# Fitting a nanobody to the helices of yeast Ram2

How does a binder grip a surface where hydrophobic side chains lie among charged ones? It must cover leucine, isoleucine and proline without stranding the neighbouring acids and bases away from water or a partner. This is the problem posed by a largely helical site on Ram2, the alpha subunit shared by protein farnesyltransferase and geranylgeranyltransferase type-1 in Saccharomyces cerevisiae.

Target sequence: MEEYDYSDVKPLPIETDLQDELCRIMYTEDYKRLMGLARALISLNELSPRALQLTAEIIDVAPAFYTIWNYRFNIVRHMMSESEDTVLYLNKELDWLDEVTLNNPKNYQIWSYRQSLLKLHPSPSFKRELPILKLMIDDDSKNYHVWSYRKWCCLFFSDFQHELAYASDLIETDIYNNSAWTHRMFYWVNAKDVISKVELADELQFIMDKIQLVPQNISPWTYLRGFQELFHDRLQWDSKVVDFATTFIGDVLSLPIGSPEDLPEIESSYALEFLAYHWGADPCTRDNAVKAYSLLAIKYDPIRKNLWHHKINNLN

Starting nanobody: QVQLVESGGGMVQPGGSLRLSCAASGFIFSIYAMSWVRRAPGKGPEWVSTISGSGGSTSYADSVKGRFTISRDNAKNTLYLQMNSLKPEDTALYYCARALTTYYDSSGSEFDYWGQGTQVTVSS

A model of the two together, with the target as the first chain:
């Protein structure tokens, strides 16, 4: 590891008028030295190998400090422009960033910096990104920042080839993983200009199969609703979806609305909510929607009863 | 620089066993899936096995299932292939390869670095 001489640099002290004064009690002398040097080199706009190394040391102890990430990017951009092999230089920076990612799995600044490196890269590769993405999702399958970065990669590379299968595999592993369901919707919204009738039918069957496995799972019901909203004009699902959802509520809509004790158990309150939403969109079925929302308020989801009453009032 | 160095090849009789090793350096080993690929005399590359970066997921070509076991030791940066019940058809130059994905296909584009290979010869 390189050791650099900073004897020509006068460290700039931390200002005591900052509102973070209460947090400074944990500052070490090494931290104060590193930050003092960084403030000095930033003020000088020094874009040098020693400045690059200094940013790495600071990120190791303070990985959320945006100013240091921005300074490092400026150094990297400058030094790569002088490099004989720009691709090798930036791939080395990406390898360094992988190490930082392993040591800081929840830090979102890493992914913003990674986007900036790929935009700068003369021949970026989505395949080269897959190892670190897989590792981070395997560690935390609901990490919002990693999923956002993967979506950005799909758009940046215009490459969705594996994303439907990837989302399917994650749903097979954990049917409750809402991040995987959301990524599946991201695929249908962004990957194709035209979705065929066969593809829409296959997707409906996929959704219905997953609901059948665990009817009280909110994720596929929310997904089904979103899919209908996005593709409403091209869907011929109305009777099929209504018939399917009805199987999870039995005969509850044919019963008089009385006390909760007189109403049977149902397999899915989300099926009832879905039906209410579906029927509320058409004046011809509005009375069915009012009854479904009333049943949700009385027994099947009374915790959200004010929501259901609001929905009923909006149907007038 | 990325280096992959295979060892453990040699001559063995049919039904015998060998254990191949691949020493990895120049990268964070645990991030990457690793594969064994072999090249028999007069044939092109044939994928043998892949193991995920954590070691939690493995896959095998049909020709070696039940006889070969891929493993890794991330503390030692080493990939292994235990080869049992060896057949003359297993005679090949065996390569360690760094994989960009955990799924395999026959394209070969998912491997960005290769070792020099270690020779395995199965004959009576």
């Amino acid at each position: 590891m390189e050791e650099y001489d900073y004897s020509d640099v006068k460290p700039l002290p931390i200002e005591t008028d900052l509102q973070d004064e209460l947090c400074r009690i944990m500052y070490t002398e090494d931290y104060k030295r590193l930050m003092g040097l960084a403030r000095a080199l930033i003020s000088l706009n020094e874009l040098s190998p020693r400045a690059l190394q200094l940013t790495a040391e600071i990120i190791d102890v303070a990985p959320a400090f945006y100013t240091i990430w921005n300074y490092r990017f400026n150094i990297v951009r400058h030094m790569m422009s002088e490099s004989e092999d720009t691709v090798l230089y930036l791939n080395k920076e990406l390898d360094w960033l992988d190490e930082v990612t392993l040591n800081n799995p929840k830090n979102y600044q890493i992914w913003s910096y990674r986007q900036s490196l790929l935009k700068l890269h003369p021949s970026p590769s989505f395949k080269r990104e897959l190892p670190i993405l897989k590792l981070m999702i395997d560690d935390d399958s609901k990490n919002y920042h990693v999923w956002s970065y993967r979506k950005w990669c799909c758009l940046f590379f215009s490459d969705f080839q594996h994303e439907l299968a990837y989302a399917s595999d994650l749903i097979e592993t954990d049917i409750y993983n809402n991040s995987a369901w959301t990524h599946r919707m991201f695929y249908w919204v962004n990957a194709k200009d035209v979705i065929s009738k066969v593809e829409l039918a296959d997707e409906l069957q996929f959704i219905m199969d997953k609901i059948q496995l665990v009817p009280q799972n909110i994720s596929p019901w929310t997904y089904l609703r979103g899919f209908q909203e996005l593709f409403h004009d091209r869907l011929q699902w109305d009777s099929k979806v209504v018939d399917f959802a009805t199987t999870f509520i039995g005969d509850v809509l044919s019963l008089p609305i009385g006390s909760p004790e007189d109403l049977p158990e149902i397999e899915s309150s989300y099926a009832l909510e879905f039906l209410a939403y579906h029927w509320g969109a058409d004046p011809c079925t509005r009375d069915n929607a009012v009854k479904a929302y009333s049943l949700l308020a009385i027994k099947y989801d009374p915790i959200r009863k004010n929501l259901w009453h609001h929905k009923i009032n909006n149907l007038n | 620089q990325v280096q992959l160095v295979e060892s453990g090849g040699g001559m063995v009789q049919p039904g015998g066993s060998l254990r191949l090793s691949c020493a990895a350096s120049g990268f964070i080993f645990s991030i990457y899936a690793m594969s064994w690929v072999r090249r028999a005399p007069g044939k092109g590359p044939e994928w043998v096995s892949t193991i995920s970066g954590s070691g939690g997921s493995t896959s095998y070509a049909d020709s070696v299932k039940g006889r070969f076991t891929i493993s890794r030791d991330n503390a030692k940066n080493t990939l292994y292939l235990q080869m049992n019940s060896l057949k003359p058809e297993d005679t090949a130059l065996y390569y360690c390869a760094r994989a960009l994905t955990t799924y395999y296909d026959s394209s070969g584009s998912e491997f960005d670095y290769w070792g020099q290979g270690t020779q395995v010869t199965v004959s009576s």

The structures, and every verdict on whether binding strengthens, weakens or holds, are computed rather than measured. Numbering runs sequentially along each chain, following no antibody scheme.

The nanobody has three binding loops, CDR1 to CDR3. Initially, its CDR1 residues Ile28, Ile31 and Tyr32 cover a patch around target Leu102 and Pro131, while CDR3 reaches target Lys127, Arg128 and His162. Each candidate is compared with the parent sequence, the best design so far.

## 1. Positions 53 and 99

Binder Gly53 (CDR2) and Ala99 (CDR3) make no steady target contact. Is phenylalanine in place of Gly53, with aspartate in place of Ala99, favourable for binding?

Prediction: No, unfavourable. The parent stays.

No reliable binding pose emerges, so contacts cannot tell us which substitution is responsible.

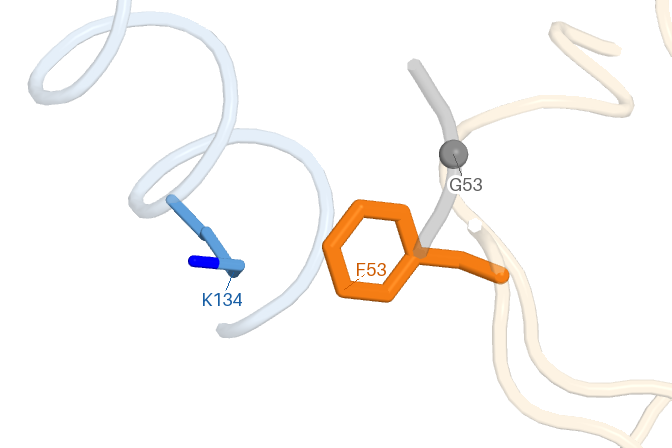
Phenylalanine (orange) in place of binder Gly53 (gray), with target Lys134 in blue. In every panel, a dashed line is a polar contact in that particular model; the text counts only contacts that most of the models share.

## 2. Positions 99 and 104

Binder Tyr104 in CDR3, like Ala99, has no steady partner. Is tryptophan in place of Tyr104, with aspartate in place of Ala99, neutral for binding?

Prediction: No, it is detrimental, and both are dropped.

The tryptophan lies against target His162 and Tyr166, and binder Arg98 gains a salt bridge to target Asp95. But the pose shifts, pulling binder Ile31 off target Asp98 and Leu102, and binder Leu100 off target Lys127. Those losses may outweigh the gains.

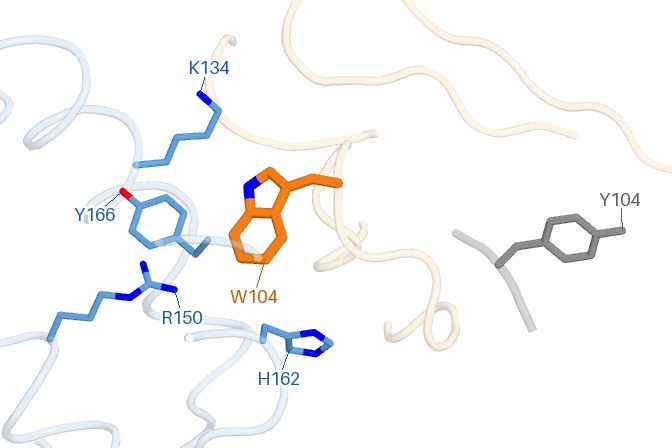
Tryptophan in place of binder Tyr104, with target Lys134, Arg150, His162 and Tyr166, the old binder overlaid on the new pose.

## 3. Positions 54 and 99

Imagine glutamate in place of Ser54 in CDR2, again with aspartate in place of Ala99. Neither original residue steadily touches the target. How would affinity compare?

Prediction: Roughly unchanged, so the parent remains.

Neither acid finds a partner. In a shifted pose, binder Tyr32 and Arg98 gain polar contacts while Ile31 and Tyr103 lose packing, perhaps an even trade.

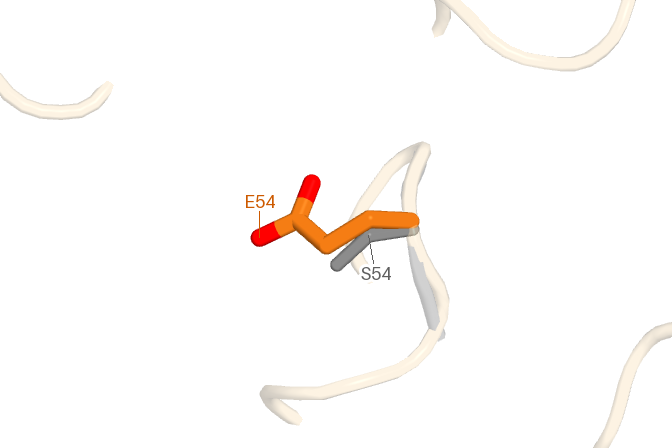
Glutamate in place of binder Ser54, the old binder overlaid on the new pose.

## 4. Positions 99 and 107

Binder Ser107 and Ala99, both in CDR3, lack steady contacts. Would you call threonine in place of Ser107, with aspartate in place of Ala99, favourable?

Prediction: No, unfavourable, and neither is kept.

Neither newcomer engages the target, yet the pose moves. Despite new polar contacts, binder Ile31 and Leu100 lose the same packing as in candidate 2, a plausible cost.

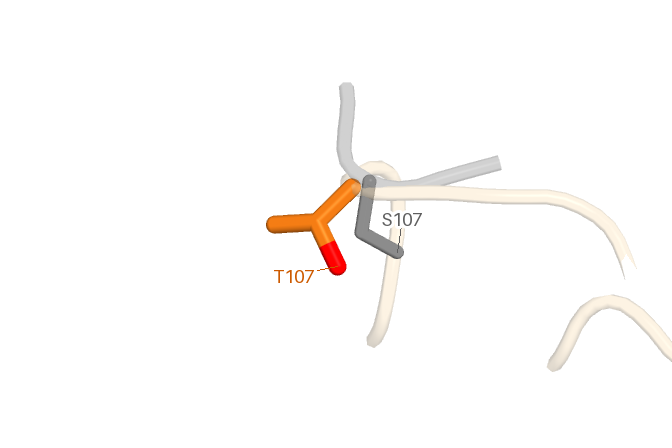
Threonine in place of binder Ser107.

## 5. Positions 99 and 109

Binder Ser109 in CDR3 hydrogen-bonds to target Lys127. Is proline in place of Ser109, with aspartate in place of the unengaged Ala99, a neutral change?

Prediction: No, it is detrimental. The parent stands.

The candidate cannot be placed with confidence. Proline restricts the backbone and might distort the loop, but its effect cannot be separated from the aspartate's.

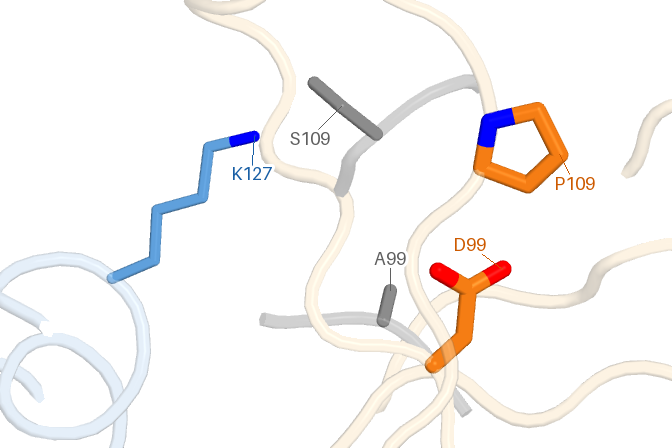
Proline in place of binder Ser109 and aspartate in place of Ala99, with target Lys127.

## 6. Position 30

Picture a binder differing only by lysine in place of Ser30, a CDR1 residue without steady target contact. How would its affinity compare?

Prediction: Higher. This candidate becomes the parent sequence.

Lys30 just grazes target Leu102 and Leu135. Its long hydrocarbon stem may cover the edge of the hydrophobic patch while its charge stays in water, though such light contact is a thin explanation.

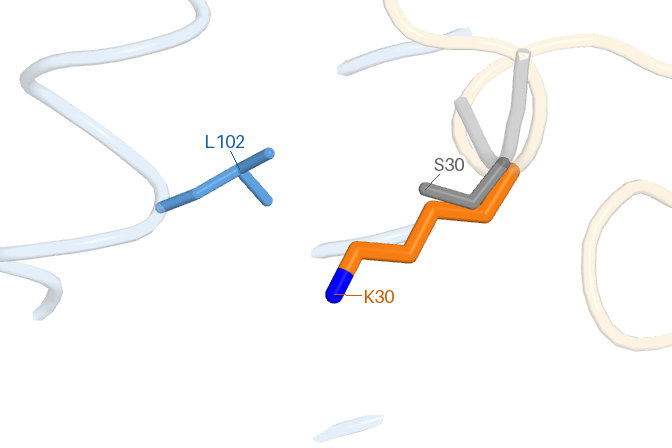
Lysine in place of binder Ser30, with target Leu102.

## 7. Positions 30, 54 and 99

Binder Lys30 brushes two target leucines, while Ser54 and Ala99 have no steady partners. Does binding benefit from serine in place of Lys30, tyrosine in place of Ser54 and aspartate in place of Ala99?

Prediction: No, the combination is strongly unfavourable and is discarded.

There is no dependable pose to inspect. Giving up the lysine probably contributes, but the other substitutions may too.

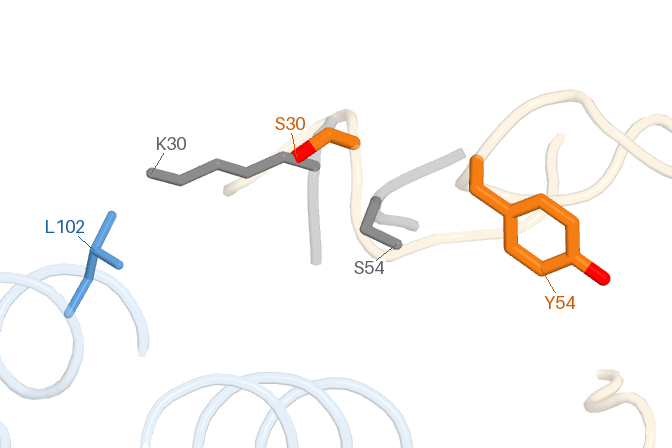
Serine in place of binder Lys30 and tyrosine in place of Ser54, with target Leu102.

## 8. Positions 30, 53 and 99

Now take serine in place of Lys30, tyrosine in place of Gly53 and aspartate in place of Ala99. Of the originals, only the lysine reaches the target. Is this neutral?

Prediction: No, it is detrimental. The parent is retained.

Tyr53 rests against target Lys134, but the shifted pose separates binder Ile31 from target Leu102 and breaks binder Ser109's hydrogen bond. The new contacts apparently fail to repay these losses and that of the lysine.

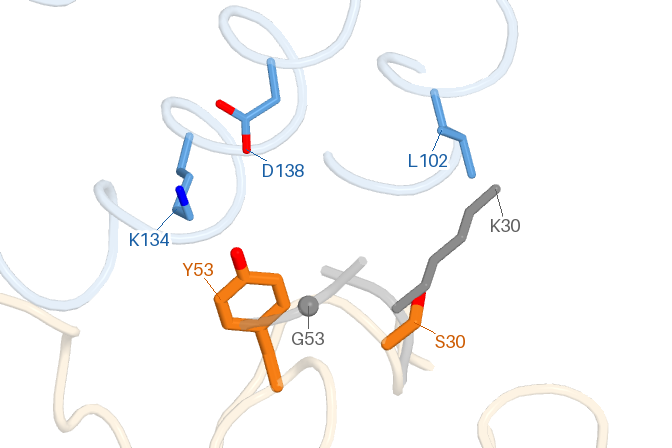
Tyrosine in place of binder Gly53 and serine in place of Lys30, with target Leu102, Lys134 and Asp138.

## 9. Positions 28 and 32

In CDR1, Ile28 touches target Glu99 and Leu102, and binder Tyr32 touches target Pro131. Imagine leucine in place of Ile28 and tryptophan in place of Tyr32. Where would affinity go?

Prediction: Higher. Both join Lys30 in the parent sequence.

Leu28 meets target Asp98 and Leu102, while Trp32 spans target Arg128 and Pro131. The pose shifts, and binder Arg98 forms a salt bridge with target Asp95, although two polar links to target Lys127 disappear. A broad indole plausibly suits the arginine and proline surfaces, but neither substitution can claim sole credit.

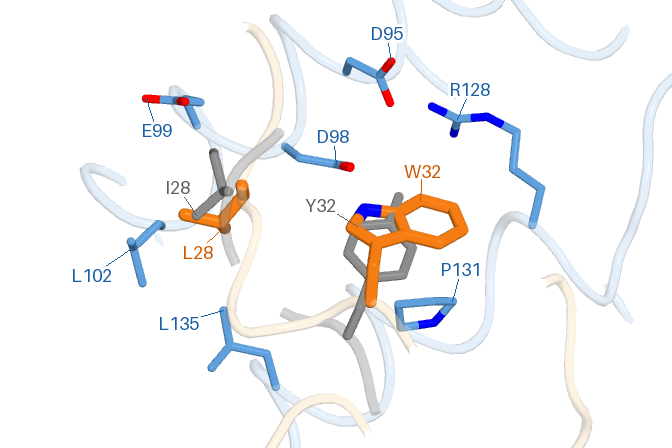
Leucine in place of binder Ile28 and tryptophan in place of Tyr32, with target residues including Asp98, Leu102, Arg128 and Pro131.

## 10. Position 107

Binder Ser107 still has no steady contact. Is leucine in place of Ser107 favourable?

Prediction: Neutral, neither helpful nor harmful. Serine stays.

The leucine finds no target surface to cover, which may explain the indifference. Elsewhere, binder Tyr103 exchanges contacts with target Leu130 and Lys134 for contacts with Asp169.

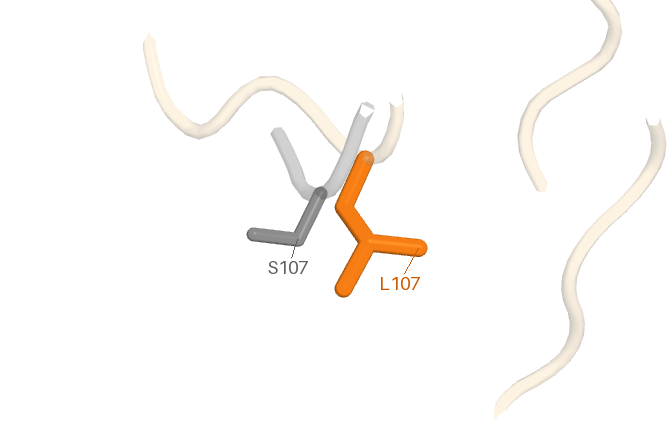
Leucine in place of binder Ser107.

## 11. Positions 30, 32 and 99

Binder Lys30 skims target Leu102, binder Trp32 covers target Arg128 and Pro131, and binder Ala99 remains unengaged. Is it neutral to put serine in place of Lys30, tyrosine in place of Trp32 and aspartate in place of Ala99?

Prediction: No, it is severely detrimental. None is carried forward.

Tyr32 keeps target Pro131 and hydrogen-bonds to target Asp98, but loses Arg128. Ser30 and Asp99 make no steady contact. Reduced CDR1 coverage is a likely cause, with the aspartate's share unknown.

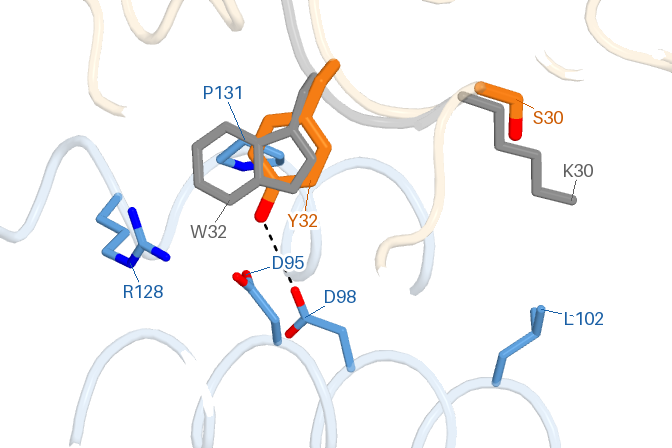
Tyrosine in place of binder Trp32 and serine in place of Lys30, with target residues including Asp98, Leu102, Arg128 and Pro131.

## 12. Positions 27 and 31

In CDR1, Phe27 leans on target Asp95, and binder Ile31 on target Pro131, Ile132 and Leu135. Suppose we have histidine in place of Phe27 and leucine in place of Ile31. How would affinity compare?

Prediction: Far lower. The parent is unchanged.

His27 only brushes target Glu99. Leu31 keeps the isoleucine's partners and adds target Asp98, while binder Tyr103 loses two hydrogen bonds to the target backbone. Lost phenyl packing or altered branching at position 31 could be responsible.

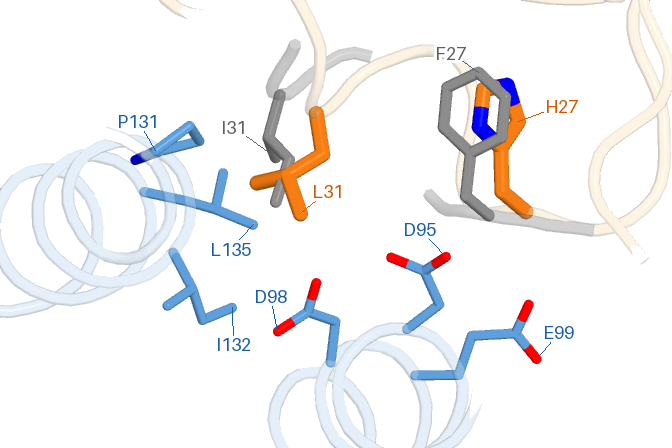
Histidine in place of binder Phe27 and leucine in place of Ile31, with target residues including Asp95, Glu99, Pro131 and Ile132.

## 13. Positions 107 and 109

In this parent, neither Ser107 nor Ser109 steadily contacts the target. Is leucine in place of Ser107, with threonine in place of Ser109, favourable?

Prediction: Neutral. Both serines remain.

Thr109 scarcely reaches target Lys127, and binder Tyr103 again switches to target Asp169. These side chains seem too peripheral to add much.

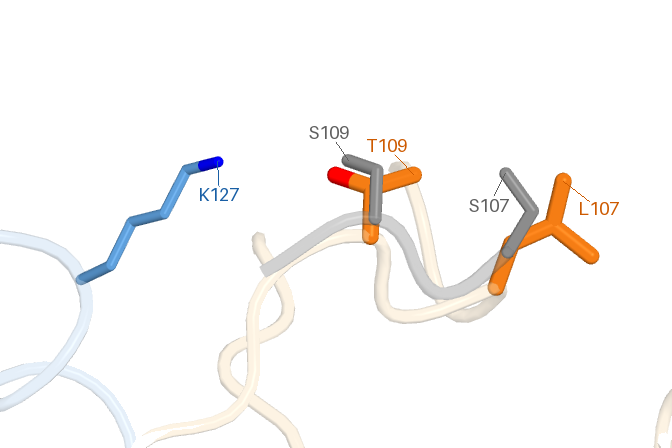
Threonine in place of binder Ser109 and leucine in place of Ser107, with target Lys127.

## 14. Position 54

Binder Ser54 in CDR2 lacks a steady partner. Is glutamate in place of Ser54, on its own, neutral?

Prediction: No, it is beneficial, and it enters the parent sequence.

Contacts do not explain this: Glu54 makes no steady ones, and binder Tyr103 loses several. Longer-range attraction to target Lys134 is conceivable. In candidate 3, the accompanying Asp99 or the different CDR1 may mask the benefit.

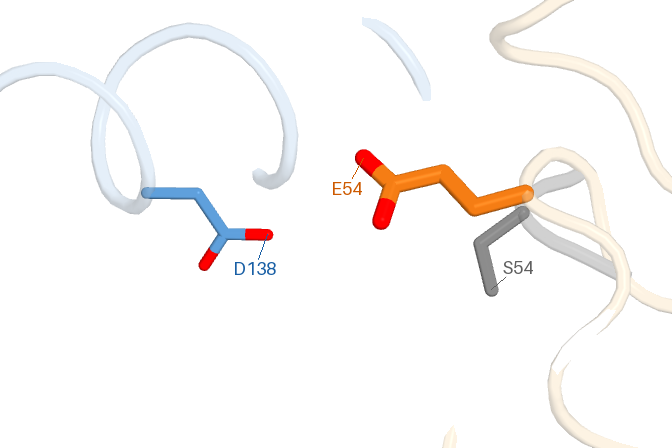
Glutamate in place of binder Ser54, with target Asp138.

## 15. Position 52

Imagine only arginine in place of Ser52, another CDR2 residue without steady contact. How would affinity compare?

Prediction: Comparable, so the substitution is not kept.

Arg52 finds no partner. Binder Glu54 gains a salt bridge to target Lys134 while binder Asp112 loses one to target Arg128, changes that may cancel.

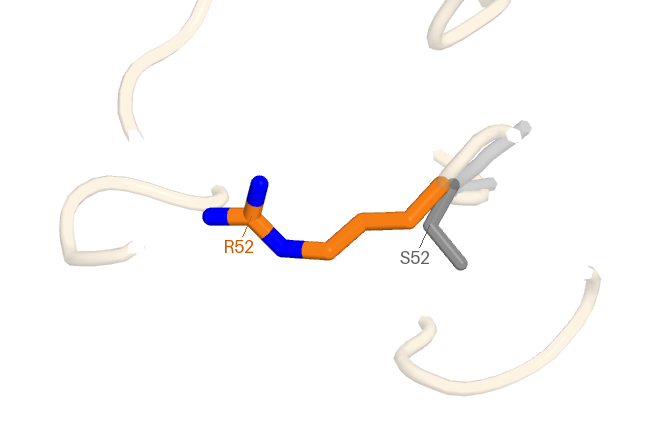
Arginine in place of binder Ser52.

## What this target wants

The best design is candidate 14, carrying Leu28, Lys30, Trp32 and Glu54. It is predicted to bind far better than the starting nanobody, with a confidently modelled interface.

Final sequence: QVQLVESGGGMVQPGGSLRLSCAASGFLFKIWAMSWVRRAPGKGPEWVSTISGEGGSTSYADSVKGRFTISRDNAKNTLYLQMNSLKPEDTALYYCARALTTYYDSSGSEFDYWGQGTQVTVSS

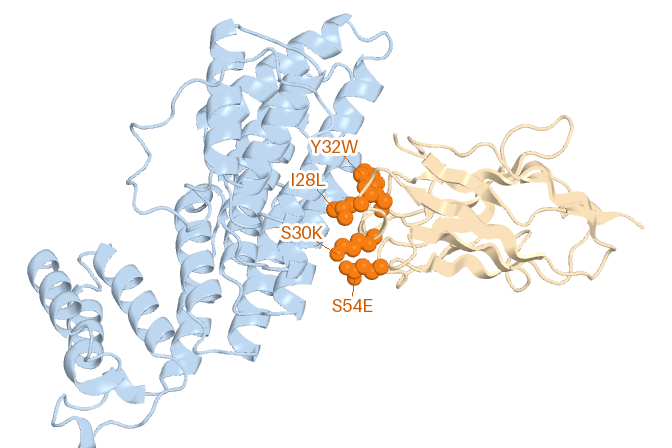
The final complex, with the target pale blue, the binder pale orange and side chains that differ from the start as orange spheres.

The predictions favour a hydrophobic CDR1: phenylalanine at 27 against target Asp95, aliphatic side chains at 28 and 31 over target Leu102, Pro131, Ile132 and Leu135, and a broad aromatic at 32 across target Arg128 and Pro131. At the margins, lysine at 30 and glutamate at 54 each improve predicted binding with little direct contact.

In CDR3, the modelled interface pairs opposite charges: binder Arg98, Glu110 and Asp112 meet target Asp95, Lys127 and Arg128, respectively. Binder Leu100 and Thr102 add packing around target Lys127. Binder tyrosines 103 and 104 cover target His162, Ala165 and Tyr166, while binder Tyr113 touches target Leu88 and hydrogen-bonds to Asp95.

On the binder, the predictions discourage histidine at 27 combined with leucine at 31. Aspartate at 99 appears in no improved candidate, though it is never tested alone. Aromatics at 53 or 54, tryptophan at 104, threonine at 107 and proline at 109 fare poorly in its company, so their own effects remain uncertain. An added contact is no guarantee of better predicted binding, especially when existing packing is lost in exchange.